Engineer: The target is a cupin type-2 domain-containing protein.

Target sequence: MSTSATISIVSPAQFDQGTAQTPGCERRAAIAPELNIASAIWGGLFEVGPGSQTGVHHHGEQETIAYVLSGICEIRWGERGETVAKARTGDFIHVPAFLLHMEINPSKQEPFRWVVVRSTATPVVINLPDDAWPTLAVRS

Starting minibinder sequence: SLKEYYKLVYIDVNGEEHEKEFDTFKEIVEFLKELFKELRENGFTSDELAEQPFDISKVWREEQ

Here is the predicted structure of the unmutated complex.
Amino acid sequence: MSTSATISIVSPAQFDQGTAQTPGCERRAAIAPELNIASAIWGGLFEVGPGSQTGVHHHGEQETIAYVLSGICEIRWGERGETVAKARTGDFIHVPAFLLHMEINPSKQEPFRWVVVRSTATPVVINLPDDAWPTLAVRS
Amino acid sequence: SLKEYYKLVYIDVNGEEHEKEFDTFKEIVEFLKELFKELRENGFTSDELAEQPFDISKVWREEQ
């Protein structure tokens, strides 16, 4: 139970098996309770495969910071997904609490990968129905 | 003709399951903001909030 404070170094082979919330997207935990690391925050990797996308979702009270490792991600938000931006290798992204958004990989050849940090230890994903934004109701 | 509504299934502070229908996603988000606030005020931790069901689905009804 009680332990001295220590630094945890988690290699890719140790990452959790993945928490695929949407087909074609994979989230692998690195700093999380399931790896027996006590932390107020969550850390891991997120990958969106070629031609894949998330659904429209938000994370409740959790804020998210991401750093793009490779690829390009199109991010959409706004009441109907009308606001669009692209994030590229080297970009930081901040997603506020409760903000509805969607991530799309516009590449048919390369995955999009980023480091993800969430402000609480256990990820919250609250999905809307698959065709929540009719002009963007593309199956993920 | 049928009109599309959105149904949220959630658990209240007393552990009771409810369904609520909304016209828009904005209304759902605003409701969830208040629900999370209420849950926190009643001692729910962030981990307990992460375990709560928040199922959102479509419902169609005849337009009146």
């Amino acid at each position: 139970m009680s332990t001295s404070a220590t630094i945890s170094i988690v290699s890719p082979a140790q990452f959790d098996q993945g928490t695929a919330q949407t087909p074609g997207c994979e989230r692998r935990a690195a700093i999380a309770p399931e790896l027996n690391i006590a932390s107020a925050i969550w850390g891991g990797l997120f990958e969106v495969g070629p031609g894949s996308q998330t659904g429209v979702h938000h994370h409740g009270e959790q804020e998210t910071i991401a750093y793009v490792l490779s690829g390009i991600c199109e991010i959409r938000w706004g009441e109907r997904g009308e606001t669009v931006a692209k994030a590229r290798t080297g970009d930081f992204i901040h997603v506020p609490a409760f903000l509805l958004h969607m991530e799309i990989n516009p590449s048919k050849q390369e995955p999009f990968r980023w480091v993800v940090v969430r402000s609480t230890a256990t990820p919250v994903v609250i999905n809307l129905p698959d065709d929540a934004w009719p002009t963007l109701a593309v199956r993920s | 003709s049928l009109k599309e509504y959105y149904k949220l299934v959630y658990i209240d502070v007393n552990g009771e399951e409810h369904e609520k229908e909304f016209d828009t996603f904005k209304e759902i988000v605003e409701f969830l903001k208040e629900l999370f606030k209420e849950l926190r005020e009643n001692g729910f931790t962030s981990d307990e909030l992460a375990e709560q069901p928040f199922d959102i689905s479509k419902v169609w009804r005849e337009e009146q």

Analyst: All structures and effects on binding discussed here are computed, not measured.

Engineer: In which direction does the binder mutation Phe54Trp push binding?

Analyst: Upward, in the prediction, so this mutant becomes the baseline. Both rings, on the binder's third strand, rest against target Ile126. The larger indole may cover that hydrophobic side chain better. Elsewhere, binder Arg40 gains packing against target Glu61, while binder Ser46 leaves target Thr120.

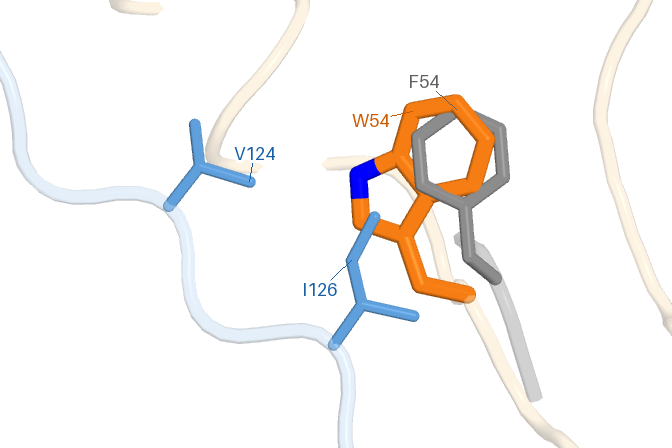
Phe54Trp is shown with the old side chain in gray, the new one in orange, and target Val124 and Ile126 in blue. Throughout, dashed lines are the polar contacts of just the one model drawn; the text follows the consensus of the predictions, so the two can differ.

Engineer: Does Lys33Asn represent an improvement in binding?

Analyst: No, a large predicted regression, and Lys33 stays. This first-helix lysine lies against target Phe98, probably using its long hydrocarbon stem. Short, polar asparagine may be unable to do that, but the mutant has no reliably modelled pose to inspect.

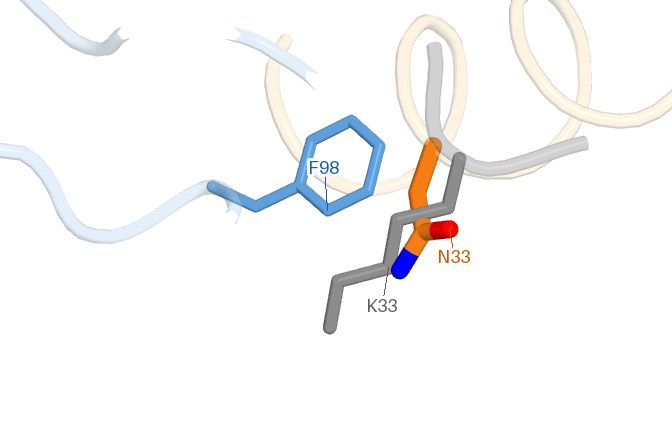
Lys33Asn is shown beside target Phe98.

Engineer: Does Ile56Leu give better affinity than the baseline has?

Analyst: No, far poorer predicted affinity. Ile56, on the third strand, contacts target Pro129, and with leucine the binder cannot be placed with confidence. Both are hydrophobic, so shape may be what matters: isoleucine branches next to the backbone, which suits a strand.

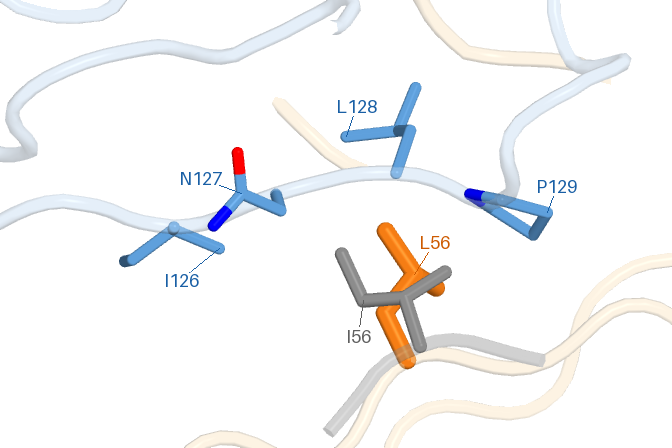
Ile56Leu is shown with target Ile126, Asn127, Leu128 and Pro129.

Engineer: Rank Lys33Met against the baseline: which binds more strongly?

Analyst: The baseline, by a wide predicted margin. Methionine preserves the contact with target Phe98, and binder Ile56 even gains one with target Ile126. The positive charge is gone, but the contacts do not explain the drop.

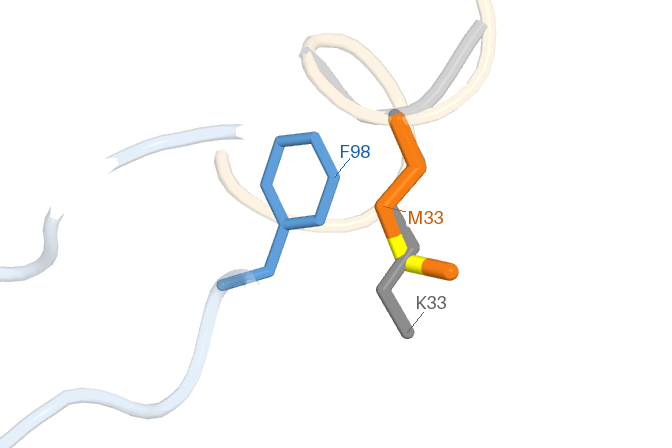
Lys33Met is shown next to target Phe98.

Engineer: Does binding rise after Ser57Asn + Lys58Arg?

Analyst: No, it is predicted to fall sharply. On the third strand, position 57 loses a faint contact with target Pro129. Arginine at 58 retains lysine's contact with that proline, its salt bridge to target Asp131 and its hydrogen bond to the Asp131 backbone, and adds packing there. Little is visibly lost, and neither mutation can be blamed alone.

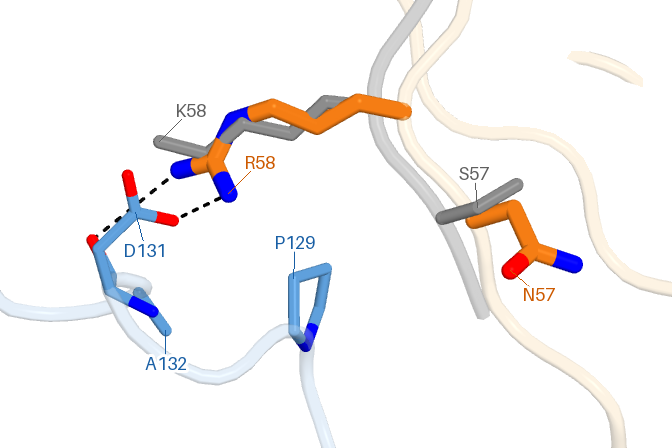
Ser57Asn + Lys58Arg is shown with target Pro129, Asp131 and Ala132.

Engineer: Would Leu32Gln bind more weakly than the baseline, or more strongly?

Analyst: More strongly, the prediction says, and it is carried forward. In the first helix, leucine's hydrophobic contact with target Ile126 gives way to a hydrogen bond from glutamine to target His58. Binder Ser46 also gains a hydrogen bond to target Glu61 and returns to target Thr120, while binder Ile56 leaves target Pro129. The new polar pairings plausibly outweigh the lost packing.

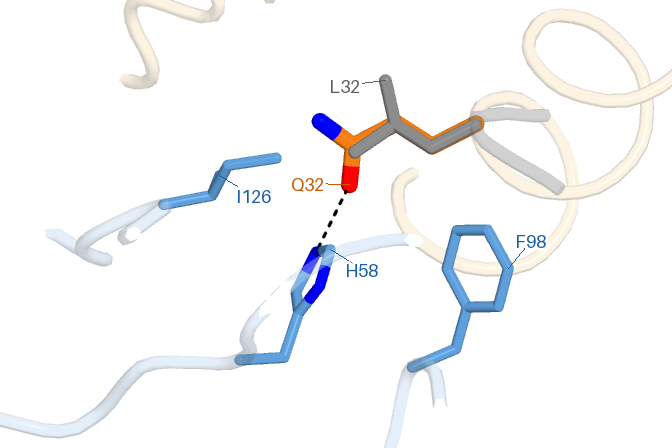
Leu32Gln is shown among target His58, Phe98 and Ile126.

Engineer: Which way does Phe25Trp + Lys58Asn push binding?

Analyst: Downward, as modelled. In the first helix, Phe25 meets target Leu128, Pro129 and Ala132; tryptophan keeps Leu128 but trades the others for target Glu79, Leu100 and Trp133. Asn58 still touches target Pro129 but loses the salt bridge to target Asp131, which now has the binder's negative Glu4 nearby. Either mutation could be responsible.

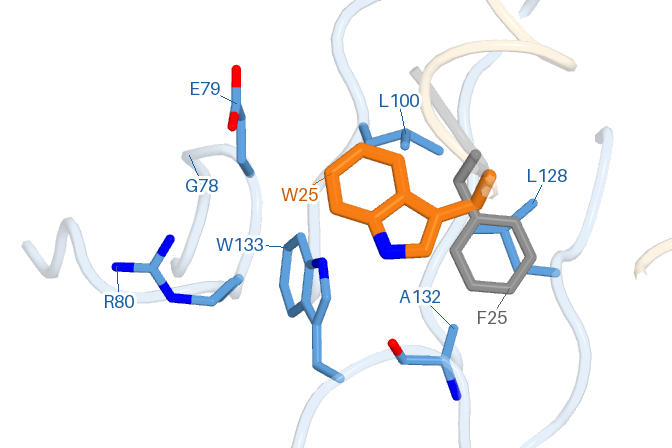
Phe25Trp is shown with target residues including Glu79, Leu100, Leu128, Ala132 and Trp133.

Engineer: Is Phe36Tyr + Ile56Asp an improvement?

Analyst: No, a severe computed regression. Tyrosine at 36, in the first helix, keeps target Glu61 and Phe98 but loses Gly60 and Ile126. Aspartate at 56 gives up target Ile126 and Leu128. Binder Ala50 also leaves target Thr122, and binder Lys58 releases target Pro129 and Asp131, which pass to binder Val59 and Arg61. A charge probably suits the hydrophobic site at 56 poorly, though this pair does not isolate it.

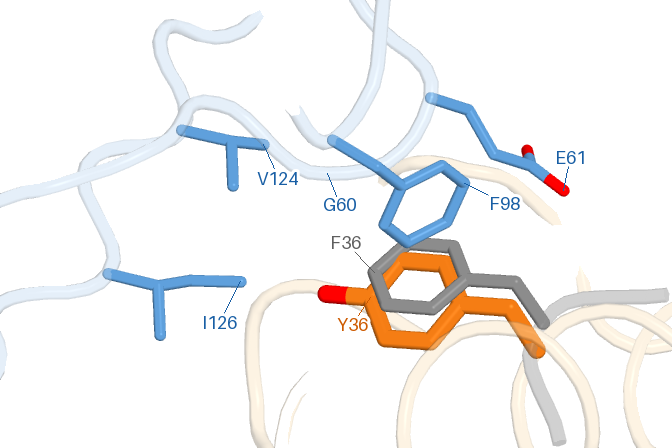
Phe36Tyr is shown with target Gly60, Glu61, Phe98, Val124 and Ile126.

Engineer: Does Ile56Phe give better affinity than the baseline?

Analyst: No, much poorer expected affinity. The ring meets target Leu128 and Pro129 instead of Ile126 and Leu128, and binder Ser46 loses its hold on target Glu61 and Thr120. The extra bulk may disturb how the binder sits. As with leucine, being hydrophobic seems insufficient here.

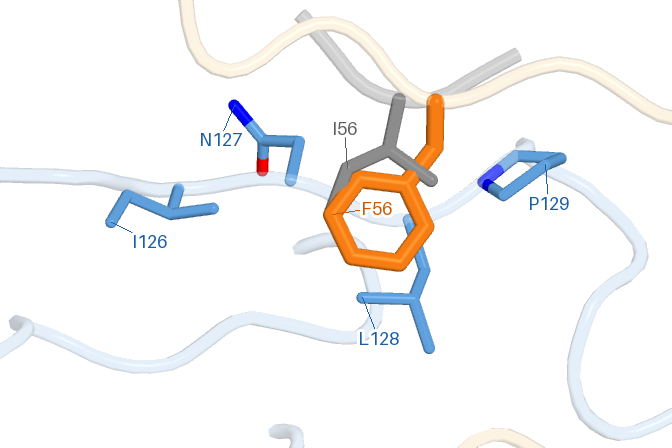
Ile56Phe is shown along target Ile126, Asn127, Leu128 and Pro129.

Engineer: Which binds more strongly, Lys26Asn or the baseline?

Analyst: Neither; they look equivalent in the prediction, so Lys26 stays. This first-helix lysine forms a salt bridge with target Glu79, whereas asparagine only grazes target Glu79 and Leu100. The bridge apparently adds little, perhaps because water competes for both charges.

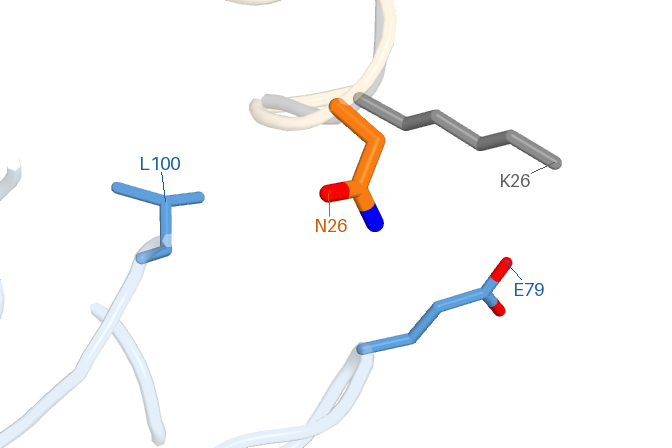
Lys26Asn is shown near target Glu79 and Leu100.

Engineer: Does binding rise after Lys58Val?

Analyst: No, predicted binding falls. Valine keeps the contact with target Pro129 but cannot pair with target Asp131, and binder Glu4 again ends up near that like charge. Binder Ser46 loses its hydrogen bond, and binder Ile56 trades target Leu128 for Pro129. This single mutation suggests that the positive charge at 58 is useful.

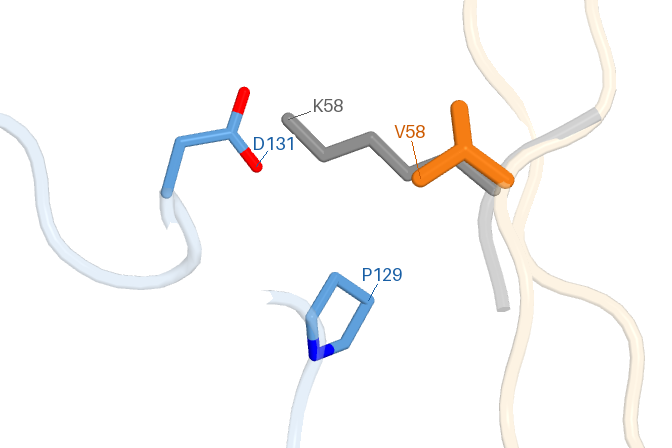
Lys58Val is shown with target Pro129 and Asp131.

Engineer: Would Leu49His + Ile56Lys bind more weakly or more strongly?

Analyst: Far more weakly, by the prediction. Position 49, in the second helix, loses a marginal contact with target Glu61, and lysine at 56 abandons target Ile126 and Leu128. The binder shifts: its Ala50 and Lys58 disengage, and its Arg61 takes over target Asp131. The resemblance to the aspartate mutant points toward charge at 56, although both carry a second mutation.

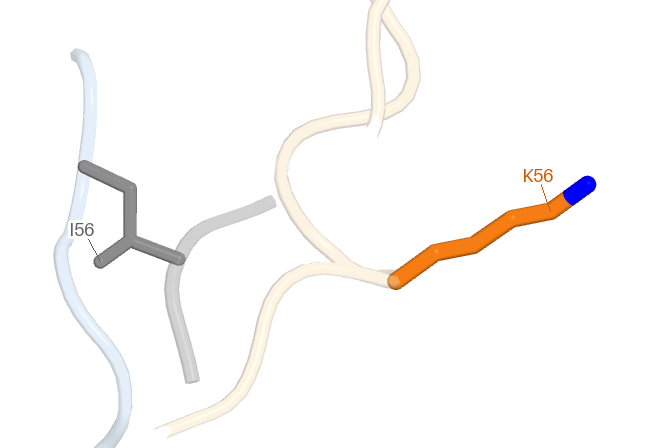
Ile56Lys is shown with the old binder laid onto the new pose and no target residue near enough to draw.

Engineer: In which direction does Asp47Leu push binding?

Analyst: Nowhere; predicted binding stays put, and so does the baseline. Asp47, in the second helix, hydrogen-bonds to target Thr122, which leucine merely brushes. Binder Ser46 also loses its contacts, and binder Ile56 moves from target Leu128 to Pro129. These second-helix hydrogen bonds therefore seem dispensable, which cautions against using Ser46 to explain the earlier outcomes.

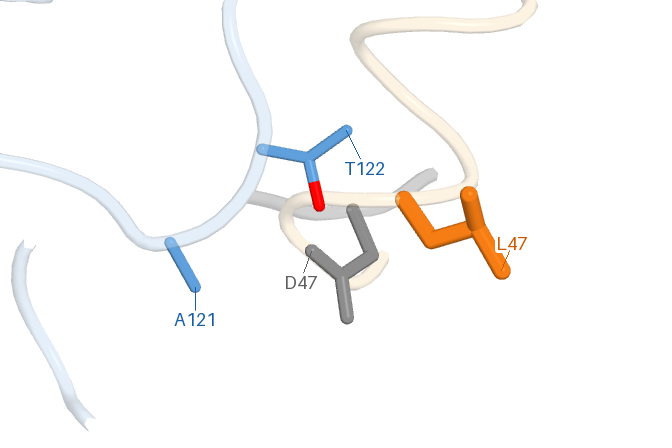
Asp47Leu is shown beside target Ala121 and Thr122.

Engineer: Does Phe25Tyr + Phe36Tyr represent an improvement?

Analyst: Yes, a predicted improvement, and both join the baseline. Tyr25 keeps phenylalanine's contacts with target Leu128, Pro129 and Ala132. Tyr36 keeps target Gly60, Glu61 and Phe98 but loses Ile126. Tyrosine adds a polar tip to the ring, yet no new hydrogen bond appears, so the contacts neither explain the gain nor assign it to one mutation.

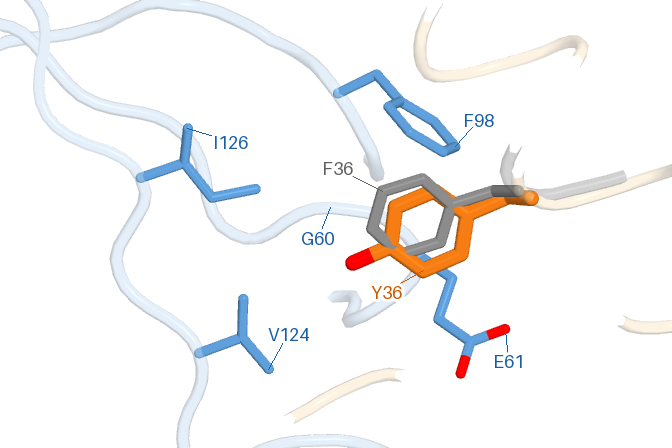
Phe36Tyr is shown among target Gly60, Glu61, Phe98, Val124 and Ile126.

Engineer: On this baseline, does Lys33Met give better affinity?

Analyst: No, about equal computed affinity, so lysine remains. Methionine again lies against target Phe98, while binder Lys58 slips off target Pro129. The same mutation is very costly before positions 25, 32 and 36 change, so its effect appears to depend on its surroundings.

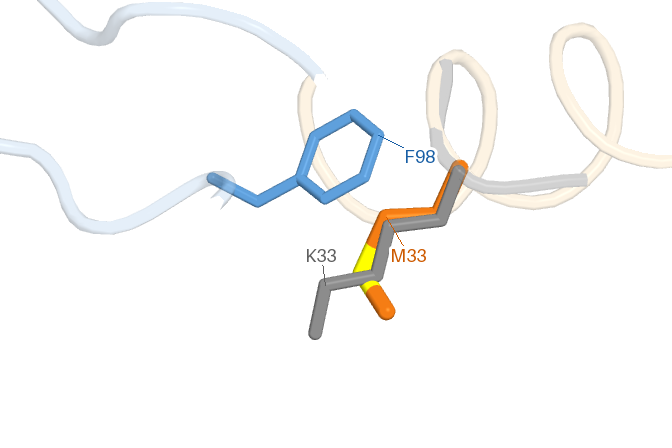
Lys33Met is shown with target Phe98.

Engineer: Rank Ile11His + Glu21Asp against the baseline: which is stronger?

Analyst: Neither; they are modelled as equivalent, and the pair is not kept. These positions, on the first and second strands, make no lasting target contact before or after, which fits the outcome. Binder Lys58 exchanges its contact with target Pro129 for packing and a backbone hydrogen bond at target Asp131.

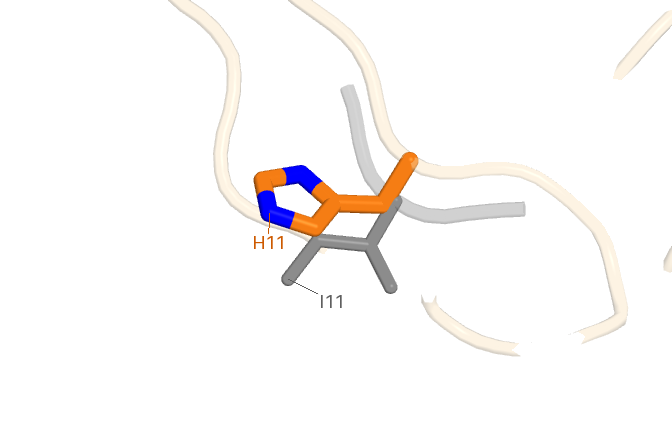
Ile11His is shown with no target residue close enough to draw.

Engineer: Does binding rise after Gln32Tyr?

Analyst: No, it falls steeply in the prediction. Glutamine hydrogen-bonds to target His58, while the tyrosine mutant yields no trustworthy pose. Since both leucine and glutamine are accommodated, a large rigid ring may simply not fit.

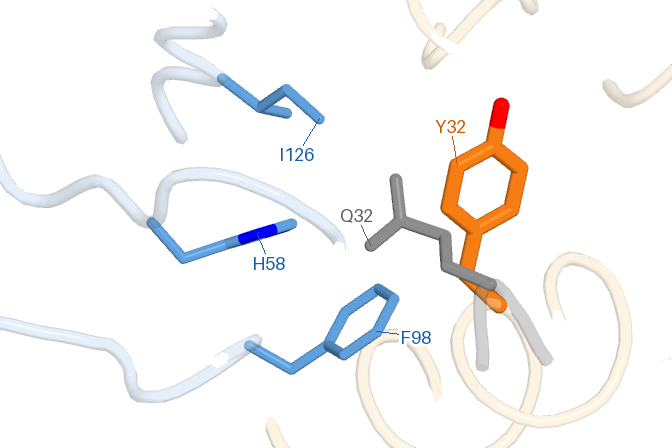
Gln32Tyr is shown with target His58, Phe98 and Ile126.

Engineer: Would Ser57Trp bind more weakly than the baseline, or more strongly?

Analyst: More weakly is the expectation, so serine stays. Both side chains only skim target Pro129. The added bulk gains no packing, but the contacts leave the loss unexplained.

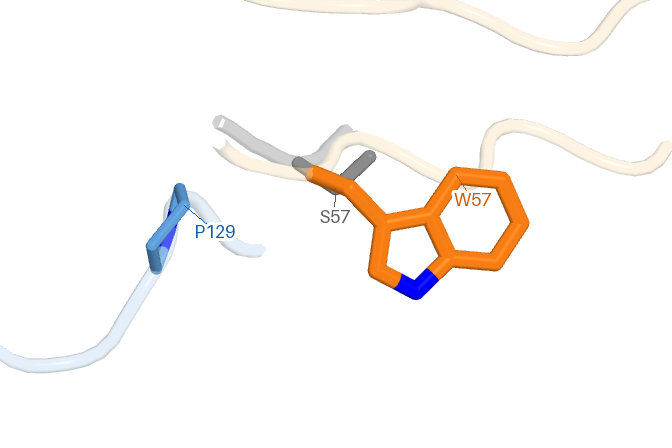
Ser57Trp is shown near target Pro129.

Engineer: Which design comes out best overall?

Analyst: The one carrying Phe25Tyr + Leu32Gln + Phe36Tyr + Phe54Trp. It is predicted to bind far better than the start, with a confidently modelled interface.

Final sequence: SLKEYYKLVYIDVNGEEHEKEFDTYKEIVEFQKELYKELRENGFTSDELAEQPWDISKVWREEQ

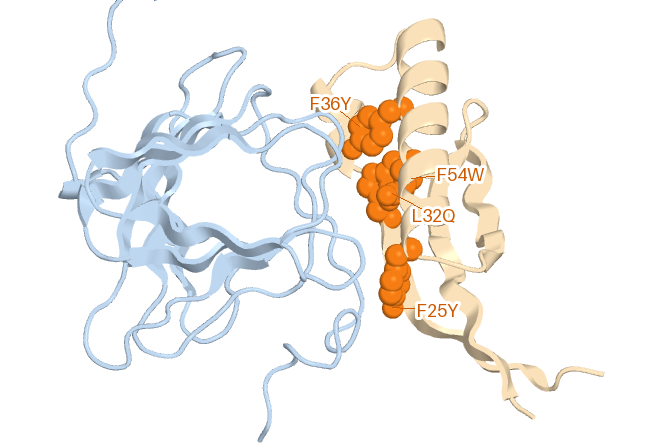
The final complex is shown with the target in pale blue, the binder in pale orange, and side chains that differ from the start as orange spheres.

Engineer: What does this target want from a binder?

Analyst: The predictions favor close-fitting hydrophobic and aromatic side chains against its loops, with a few well-placed polar partners. On the binder's third strand, that means tryptophan at 54 against target Ile126, isoleucine at 56 against target Leu128, and lysine at 58 paired with target Asp131.

On the first helix, they favor glutamine at 32 for target His58, and the two tyrosines taken together: 25 against target Leu128, Pro129 and Ala132, and 36 against target Gly60, Glu61 and Phe98. Lysine is the safest choice at 33, beside target Phe98. Binder Val29, Arg40, Ser46 and Ala50 also make contact, but no mutant tests them directly, while the polar contacts at 26 and 47 look optional.

The predictions argue against reshaping position 56 and, less directly, against charging it. They also disfavor tyrosine at 32, asparagine at 33, tryptophan at 57 and removing the positive charge at 58.